Side-chain replacements in a minibinder for a Campylobacterales exonuclease

The starting design is a helical minibinder of 93 residues, and it has no reliably predicted way of sitting on its target, a 3'-5' exonuclease of single-stranded DNA and RNA from Campylobacterales. All structures and binding outcomes here come from computation, not measurement.

Target sequence, possibly one domain of the enzyme: MSISLIDTHCHINFFENAGDIALECEKTETHTIYVTTLPSQFNETFEYVKQLKYIYPSLGFHCLESEYNLEKEKKLFLKNIVKTKFIGEVGLDFSKRAIKSKKEQIEVFEFILENVRNRNKILNLHSAQAEDKVLNMLIQYDIKKAIFHWYSGKIGTLNKILDSGYYFSINSNMCKSKKGQNIISRLPKNKILVETDAPFINDLPYKNLNVYYYLSELWNLSLDEVRNIILRNFFNLQNSYDKLF

Starting binder: SRSRSRVSSFSLRNARELVRRLRSTNSEARKRRYIRFARRFLEYIESLDDDDAEVLKVLMELSMALHQYSKSSKNRQRYLKEYEKTKRKLERR

Predicted starting complex, target first:
């Protein structure tokens, strides 16, 4: 009856009951991007979800990961890149806690971008305190499709991201803070996606109505109108050239 | 809200569940996965700079688990220091 919910950023493999969560997304027709943080995690989980219609497994290589074999993970990235349109969670984090690995982060992100360019992939981006650098690298590698997850950067950089045609996924924490509210208010309706970042922030993908209620109030639209806009945005993000394949 | 915390009760419950799972598993693959998520939780919760008592207790639980289970001696020492720093914050309240 209801228009489908979406969640463009969920760490399903964190949950012990990951299989049950994935099946419930299927039952409720909740479109969920299943982000991973290492290629080996994608490799482990893909076989379990590849037949599901509403789960979109995403090949990740997260900038905050450590204590892994770089060459092994690069090989697994290359092995799996053909299996999915979705690349994420990837990006850069120049926060004080993460900045000391800046060089290694950039090297991995360059590897990712070099290998996804010209492949019509959709990137799901971590960009904490590195938003300008992430954007500049996307432009340098001519990346066409990306989602800026949980954006918290400057408004000037936000405007440049919008000018490049990229999307933003927002979560309930952004709806609760003055900074997040200011960012959301500046986003065109047709560039907004919804996420949980579960399990860190929010409830489960198929229960995440808080952002929809927030947008309903902000836009003075019914929940169904908001759901329809967000669902259309999700398909528009995917659709330009996917129909040719 | 009754809670002045910027960290949701959902996040705190998930962090505690993660610590419990890490301590109870014999699988090395699961241990590595849980260590990675515990690190992410610690970084997320710390980034909110929240001095609520329950938040500080969860930070201590995460830090101690990371101290106990991290593979490198450097990381084990790092997380013990994080635990002690957070403990002092809680005691000053």
């Amino acid at each position: 009856m209801s228009i489908s919910l979406i969640d463009t950023h969920c760490h399903i493999n964190f949950f012990e009951n990951a299989g049950d969560i994935a099946l419930e997304c299927e039952k409720t027709e909740t479109h969920t991007i299943y982000v991973t943080t290492l290629p080996s995690q994608f490799n482990e989980t893909f076989e379990y979800v590849k037949q599901l219609k509403y789960i979109y497994p995403s090949l990740g290589f997260h900038c905050l990961e450590s204590e892994y074999n770089l060459e092994k993970e690069k090989k697994l990235f290359l092995k799996n890149i053909v299996k999915t349109k979705f690349i994420g969670e990837v990006g850069l984090d120049f926060s004080k806690r993460a900045i000391k690995s800046k060089k290694e982060q950039i090297e991995v992100f360059e590897f990712i971008l070099e290998n996804v360019r010209n492949r019509n992939k959709i990137l799901n981006l971590h960009s904490a305190q590195a938003e300008d650098k992430v954007l500049n690298m996307l432009i340098q590698y001519d990346i066409k499709k990306a989602i800026f997850h949980w954006y918290s950067g400057k408004i000037g950089t936000l405007n440049k991201i919008l000018d490049s045609g990229y999307y933003f996924s927002i979560n309930s924490n952004m709806c609760k803070s003055k900074k997040g509210q200011n960012i959301i208010s500046r986003l065109p309706k047709n560039k907004i996606l919804v996420e949980t970042d579960a399990p860190f922030i929010n409830d489960l993908p198929y229960k995440n109505l808080n952002v929809y209620y927030y947008l309903s109030e902000l836009w003075n639209l019914s929940l169904d109108e908001v759901r329809n806009i967000i669902l259309r945005n999700f398909f528009n993000l995917q659709n330009s050239y996917d129909k040719l394949f | 809200s009754r809670s002045r915390s910027r960290v949701s009760s959902f996040s705190l419950r998930n962090a505690r569940e993660l610590v419990r799972r890490l301590r109870s598993t014999n699988s090395e693959a699961r241990k590595r996965r849980y260590i990675r998520f515990a690190r992410r939780f610690l970084e997320y919760i710390e980034s909110l700079d929240d001095d609520d008592a329950e938040v500080l207790k969860v930070l201590m639980e995460l830090s101690m688990a990371l101290h106990q289970y991290s593979k490198s001696s450097k990381n084990r020492q790092r997380y013990l220091k994080e635990y002690e720093k957070t403990k002092r914050k809680l005691e000053r309240r």

Every replacement is in the binder. Each mutant is compared with the parent sequence, the best design up to that point.

Is binding preserved, improved, or reduced following Arg33→Leu? Reduced, the prediction says. This helix 2 position trades a positive charge for a hydrophobic branch. Neither version docks convincingly, so contacts cannot explain the drop.

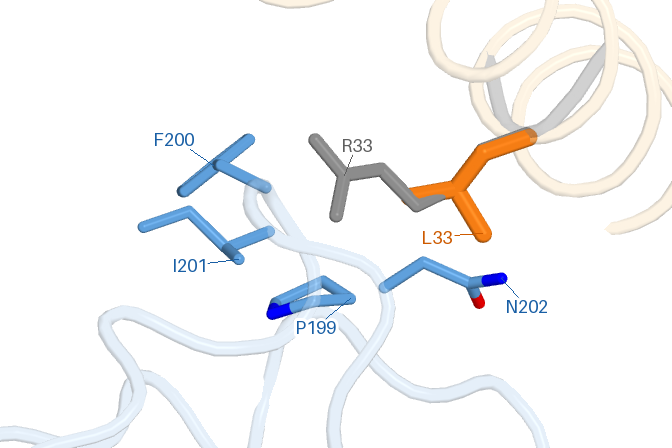
Arg33→Leu near target Pro199 to Asn202, with the old binder laid onto the new pose, the old side chain gray, the new one orange and target residues blue. Each close-up shows one of several predicted models, with close polar atoms joined by dashes; only those that persist from model to model count as bonds in the text.

What consequence does Arg21→Ser + Arg33→Tyr have for binding? Predicted binding becomes weaker. Helices 1 and 2 each give up a positive charge, but placement stays uncertain and neither replacement can be singled out.

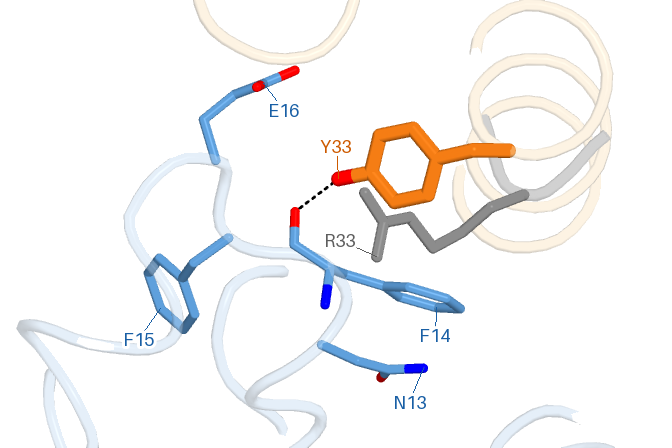
Arg33→Tyr with target Asn13, Phe14, Phe15 and Glu16.

Should Arg39→Val + Asn75→Ser be considered a gain-of-binding mutant? No, it is predicted to lose binding. Both side chains get shorter, in helices 2 and 4, and there is still no dependable pose to interpret.

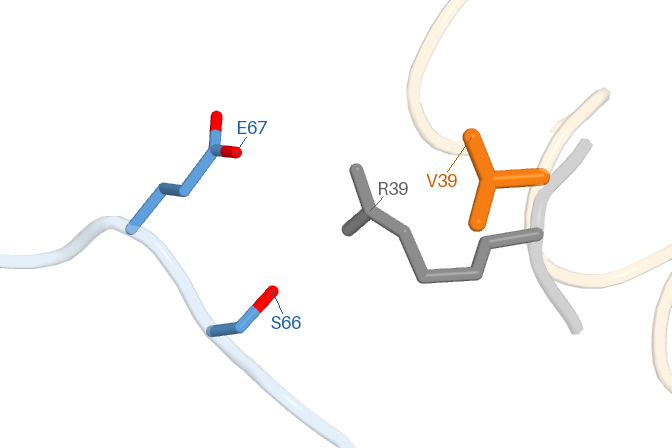
Arg39→Val with target Ser66 and Glu67.

Can I order Phe37→Tyr without worrying about losing binding? Yes, predicted binding holds about steady. The new helix 2 ring rests against target Asn13 and Phe14, but this brings no clear advantage, and the parent sequence stays.

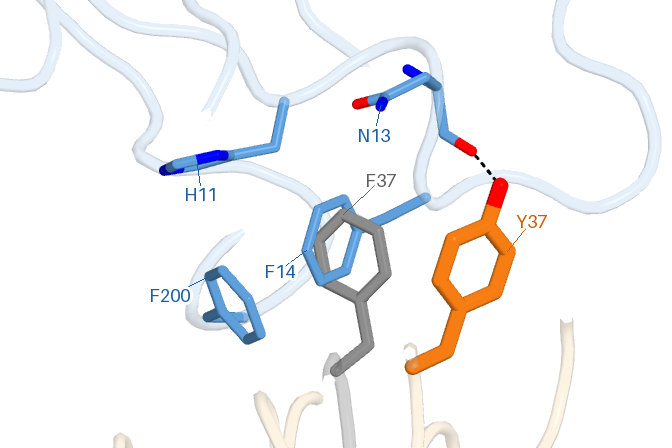
Phe37→Tyr with target His11, Asn13, Phe14 and Phe200.

Can you tell me whether Glu82→Asp damages the interface? No, binding is expected to hold. The helix 4 side chain shortens but keeps its charge. With neither version firmly placed, this says little about the position, and the replacement is not kept.

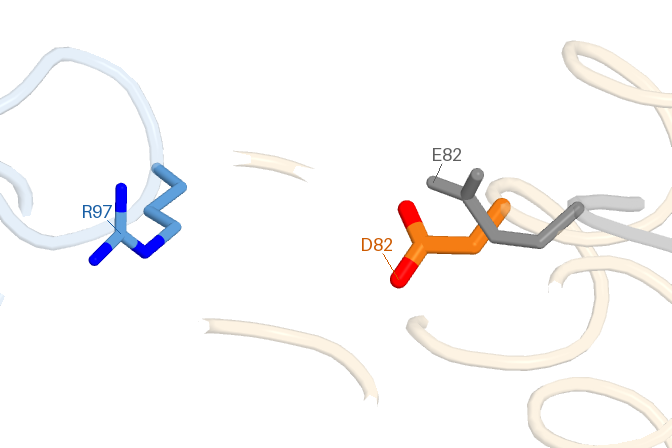
Glu82→Asp with target Arg97.

Is binding preserved, improved, or reduced following Arg33→Lys + Arg36→Glu? Reduced, as modelled. Helix 2 keeps one charge and has another reversed, with no trustworthy contacts to show which matters.

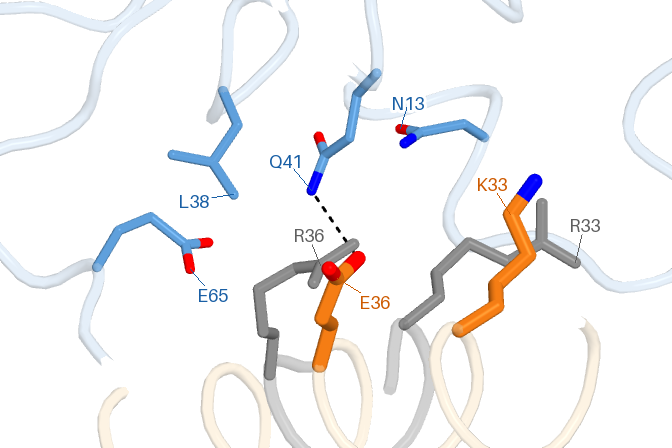
Arg33→Lys + Arg36→Glu with target Asn13, Leu38, Gln41 and Glu65.

What does Arg40→Tyr + Tyr44→Trp do to binding? Computed binding becomes weaker. Helix 2 gains aromatic bulk and loses a charge, but the binder remains unsettled and the cause unclear.

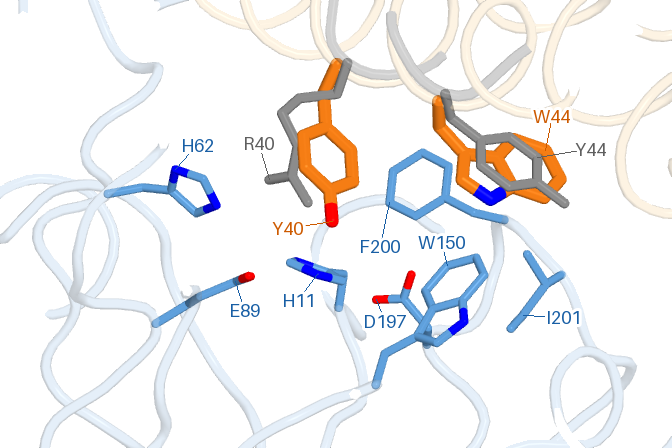
Arg40→Tyr + Tyr44→Trp with target His62, Glu89, Trp150 and Phe200.

Should Phe10→Asp + Glu46→Asp be considered a gain-of-binding mutant? Yes, the predicted gain is large, and it becomes the parent sequence. Where placement was uncertain before, binder Asp46 in helix 2 now forms a salt bridge with Arg97 in a target loop. Binder Asp10 in helix 1 has no lasting contact. The bridge may anchor the pose, but removing the phenylalanine could matter too.

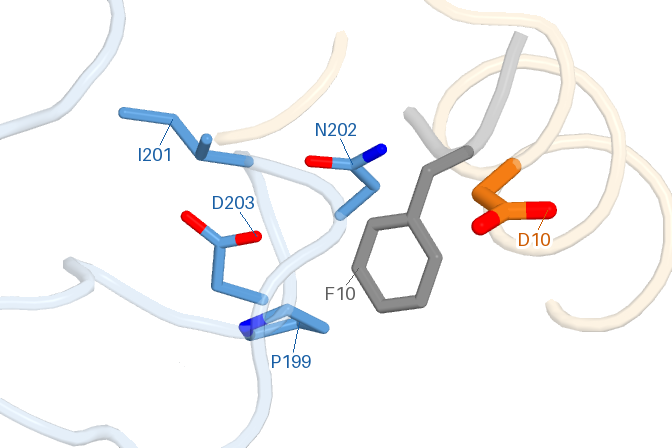
Phe10→Asp with target Pro199, Ile201, Asn202 and Asp203.

Can I order Phe37→Gln without worrying about losing binding? Yes, predicted binding improves, and the replacement is carried forward. Binder Phe37 lay against target His11, Asn13, Phe14 and Phe200, while the glutamine keeps only Phe14. Binder Asn14, Leu18 and Phe41 leave target Phe14, but binder Arg40, Glu43 and Leu48 now meet target Phe14, Leu64 and Trp150, respectively. The slimmer side chain may let helix 2 seat better.

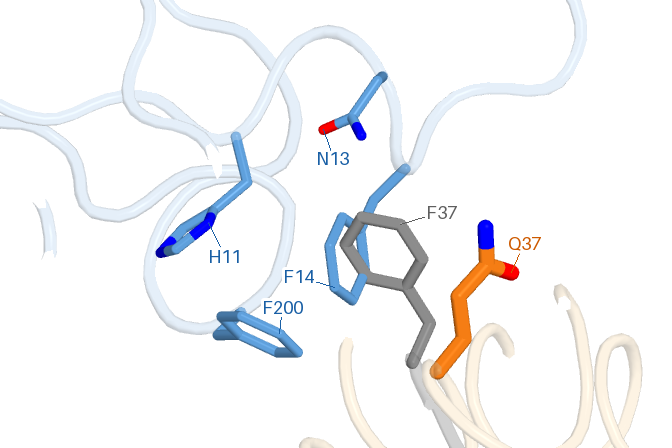
Phe37→Gln with target His11, Asn13, Phe14 and Phe200.

Does Arg13→Gln + Arg33→Gln damage the interface? Yes, modelled binding suffers. Binder Arg13 in helix 1 paired with target Asp203. Binder Arg33 paired with target Glu16 and hydrogen-bonded to the backbone of target Asn13 and Phe15. Neither glutamine holds a contact, and a new hydrogen bond from binder Asp10 to target Asn202 evidently does not make up for the lost salt bridges.

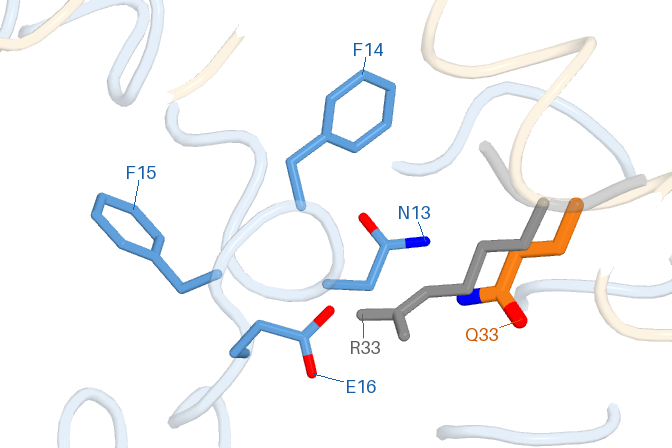
Arg33→Gln with target Asn13, Phe14, Phe15 and Glu16.

Is binding preserved, improved, or reduced following Arg13→Ile + Glu43→Arg? Greatly reduced in the prediction, and the pose becomes unreliable. Isoleucine cannot keep the salt bridge to target Asp203. Binder Glu43 in helix 2 lay against target Leu64 and Arg97, where an arginine might be repelled. Either replacement could be responsible.

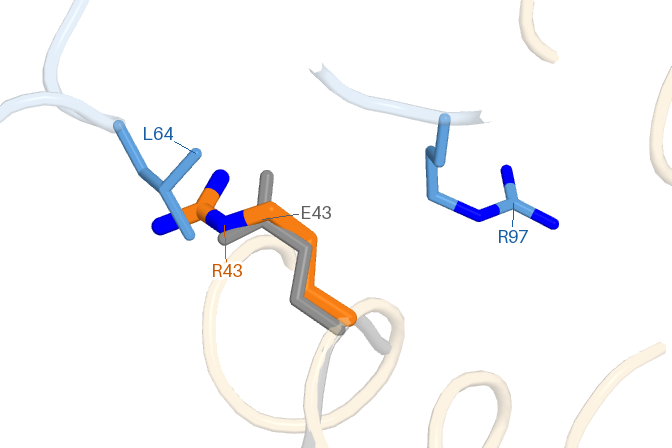
Glu43→Arg with target Leu64 and Arg97.

What consequence does Glu82→Ala have for binding? Predicted binding becomes much weaker. Binder Glu82 formed a salt bridge with target Arg97, and with alanine the binder no longer docks reliably. This suggests that the pairing helps hold the whole pose.

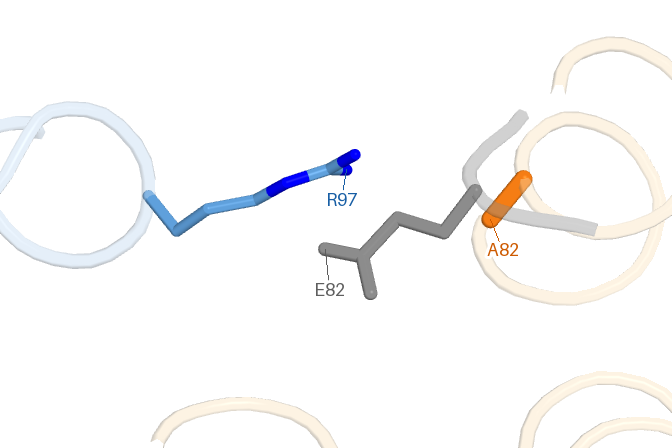
Glu82→Ala with target Arg97.

Should Arg39→Gln be considered a gain-of-binding mutant? No, it is computed to lose a great deal. Binder Arg39 formed a salt bridge with Glu67 in a target loop, whereas glutamine only grazes that residue and target Ser66. The bridge from binder Arg13 to target Asp203 also goes. Polarity without charge seems insufficient here.

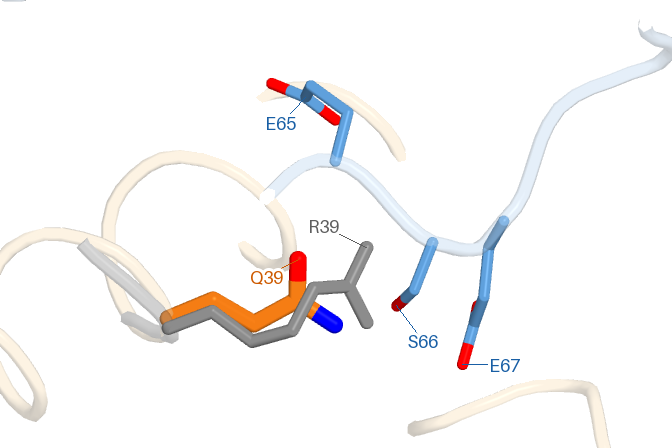
Arg39→Gln with target Glu65, Ser66 and Glu67.

Can I order Glu82→Gln without worrying about losing binding? No, expect a steep drop. Glutamine has nearly the shape of glutamate, yet keeps no hold on target Arg97, and binder Arg13 again parts from target Asp203. Taken with the alanine and aspartate mutants, this points to negative charge as what the position needs.

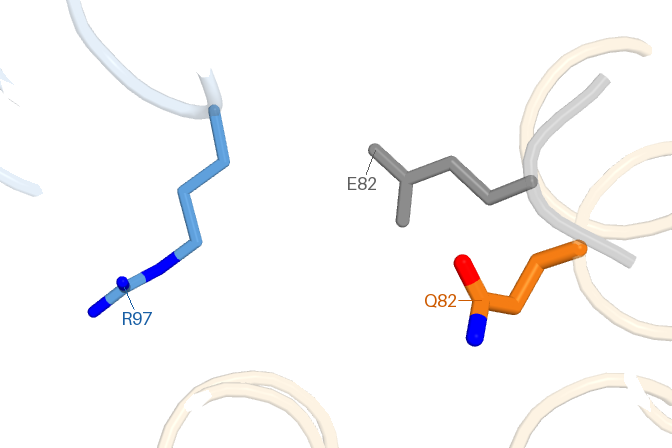
Glu82→Gln with target Arg97.

Can you tell me whether Arg21→Asn + Arg78→Glu damages the interface? Yes, predicted binding suffers badly. Binder Arg21 lay along target Glu16 in a salt bridge, and asparagine hardly reaches it. Binder Arg78 in helix 4 sat close to the like-charged target Arg97, but glutamate finds no partner there. Binder Arg13 and Arg36 also lose contacts. The missing Glu16 bridge is a plausible cause, though it is not tested alone.

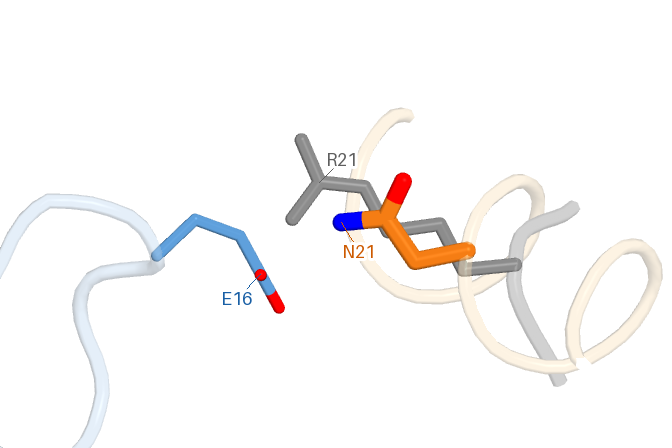
Arg21→Asn with target Glu16.

Is binding preserved, improved, or reduced following Asp10→Lys? Sharply reduced, as modelled. In this parent sequence, binder Asp10 sits against target Asp203, so reversing its charge might look helpful. Instead, lysine settles on target Asn202 and binder Arg13 loses its bridge to Asp203, although binder Asn14 and Tyr44 gain hydrogen bonds. The aspartate may help position Arg13.

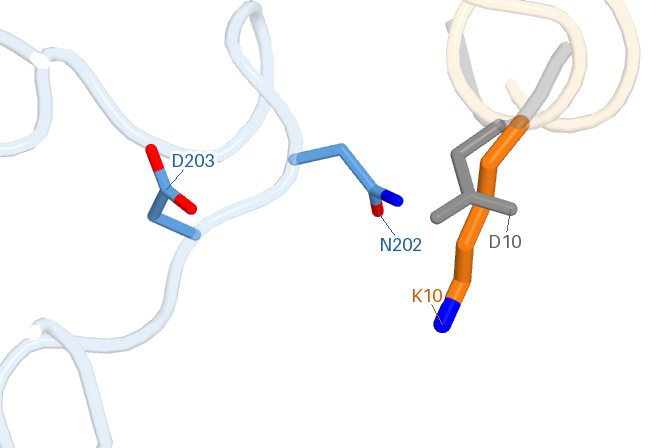
Asp10→Lys with target Asn202 and Asp203.

What consequence does Ser5→Gly have for binding? Predicted binding becomes stronger, and the glycine is kept. Serine in the binder's N-terminal loop just brushed target Ser177, and glycine brushes both Ser177 and Asn173. The backbones of binder Ser3 and Arg4 now hydrogen-bond to those two residues, respectively, and Arg4 leans on target Trp150. Added flexibility may let the loop lie down, outweighing the bonds lost from binder Arg40 to target Glu89 and from binder Tyr44 to target Asn173.

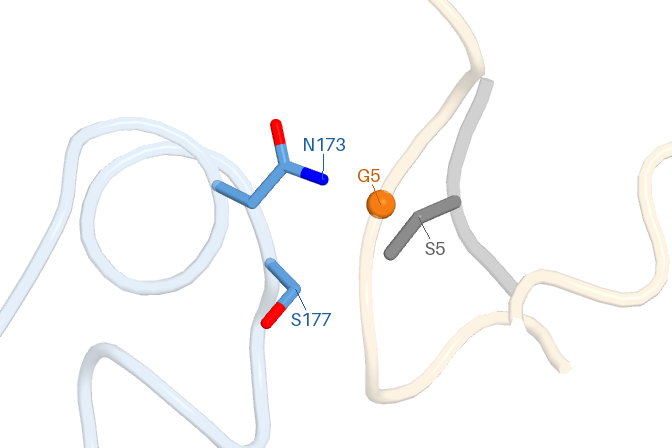
Ser5→Gly with target Asn173 and Ser177.

Should Arg6→Pro + Tyr44→Val be considered a gain-of-binding mutant? Yes, it gains predicted binding, and both replacements are kept. Binder Arg6 scarcely met target Asn173, whereas proline hydrogen-bonds to it through the backbone and rests on target Lys176, perhaps steadying the loop. Binder Val44 keeps the tyrosine's packing on target Trp150 and Phe200, but gives up target Ile201 and a hydrogen bond to the Phe200 backbone. The credit cannot be divided between the two.

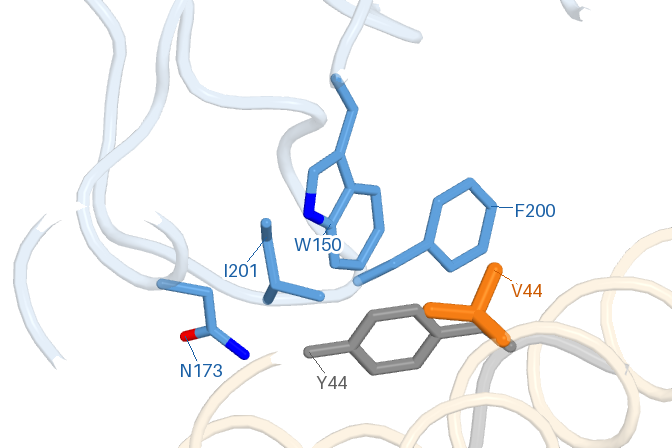
Tyr44→Val with target Trp150, Asn173, Phe200 and Ile201.

This mutant is the best design overall, with a confidently modelled interface and far stronger predicted binding than the start. It carries Ser5→Gly + Arg6→Pro + Phe10→Asp + Phe37→Gln + Tyr44→Val + Glu46→Asp.

Final binder: SRSRGPVSSDSLRNARELVRRLRSTNSEARKRRYIRQARRFLEVIDSLDDDDAEVLKVLMELSMALHQYSKSSKNRQRYLKEYEKTKRKLERR

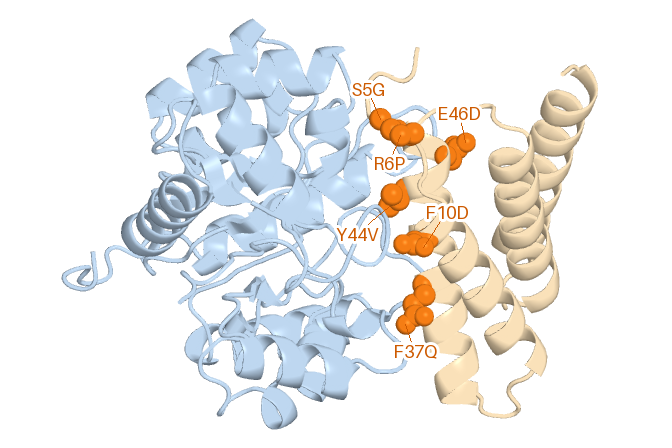
The whole final complex, with the target pale blue, the binder pale orange and side chains that differ from the start as orange spheres.

The predictions favor a binder that lays helix 2 across the target's hydrophobic residues. Binder Gln37 and Arg40 cover target Phe14, while binder Phe41, Val44 and Leu48 cover the patch formed by target Pro199, Phe200 and Trp150. Positions 37 and 44 need not be aromatic. An N-terminal loop with Gly5 and Pro6 adds backbone hydrogen bonds to target Asn173 and Ser177.

Around this patch, the predictions favor matched charges. Target Arg97 takes acids at binder positions 46 and 82, with binder Glu43 alongside. Target Glu16 takes binder Arg21 and Arg33, target Glu65 takes binder Arg36, and target Glu67 takes binder Arg39. The clearest things to avoid, each tested alone, are neutralizing binder Glu82 or Arg39, putting leucine at 33, and putting lysine at 10, even though Asp10 sits beside a like charge on the target.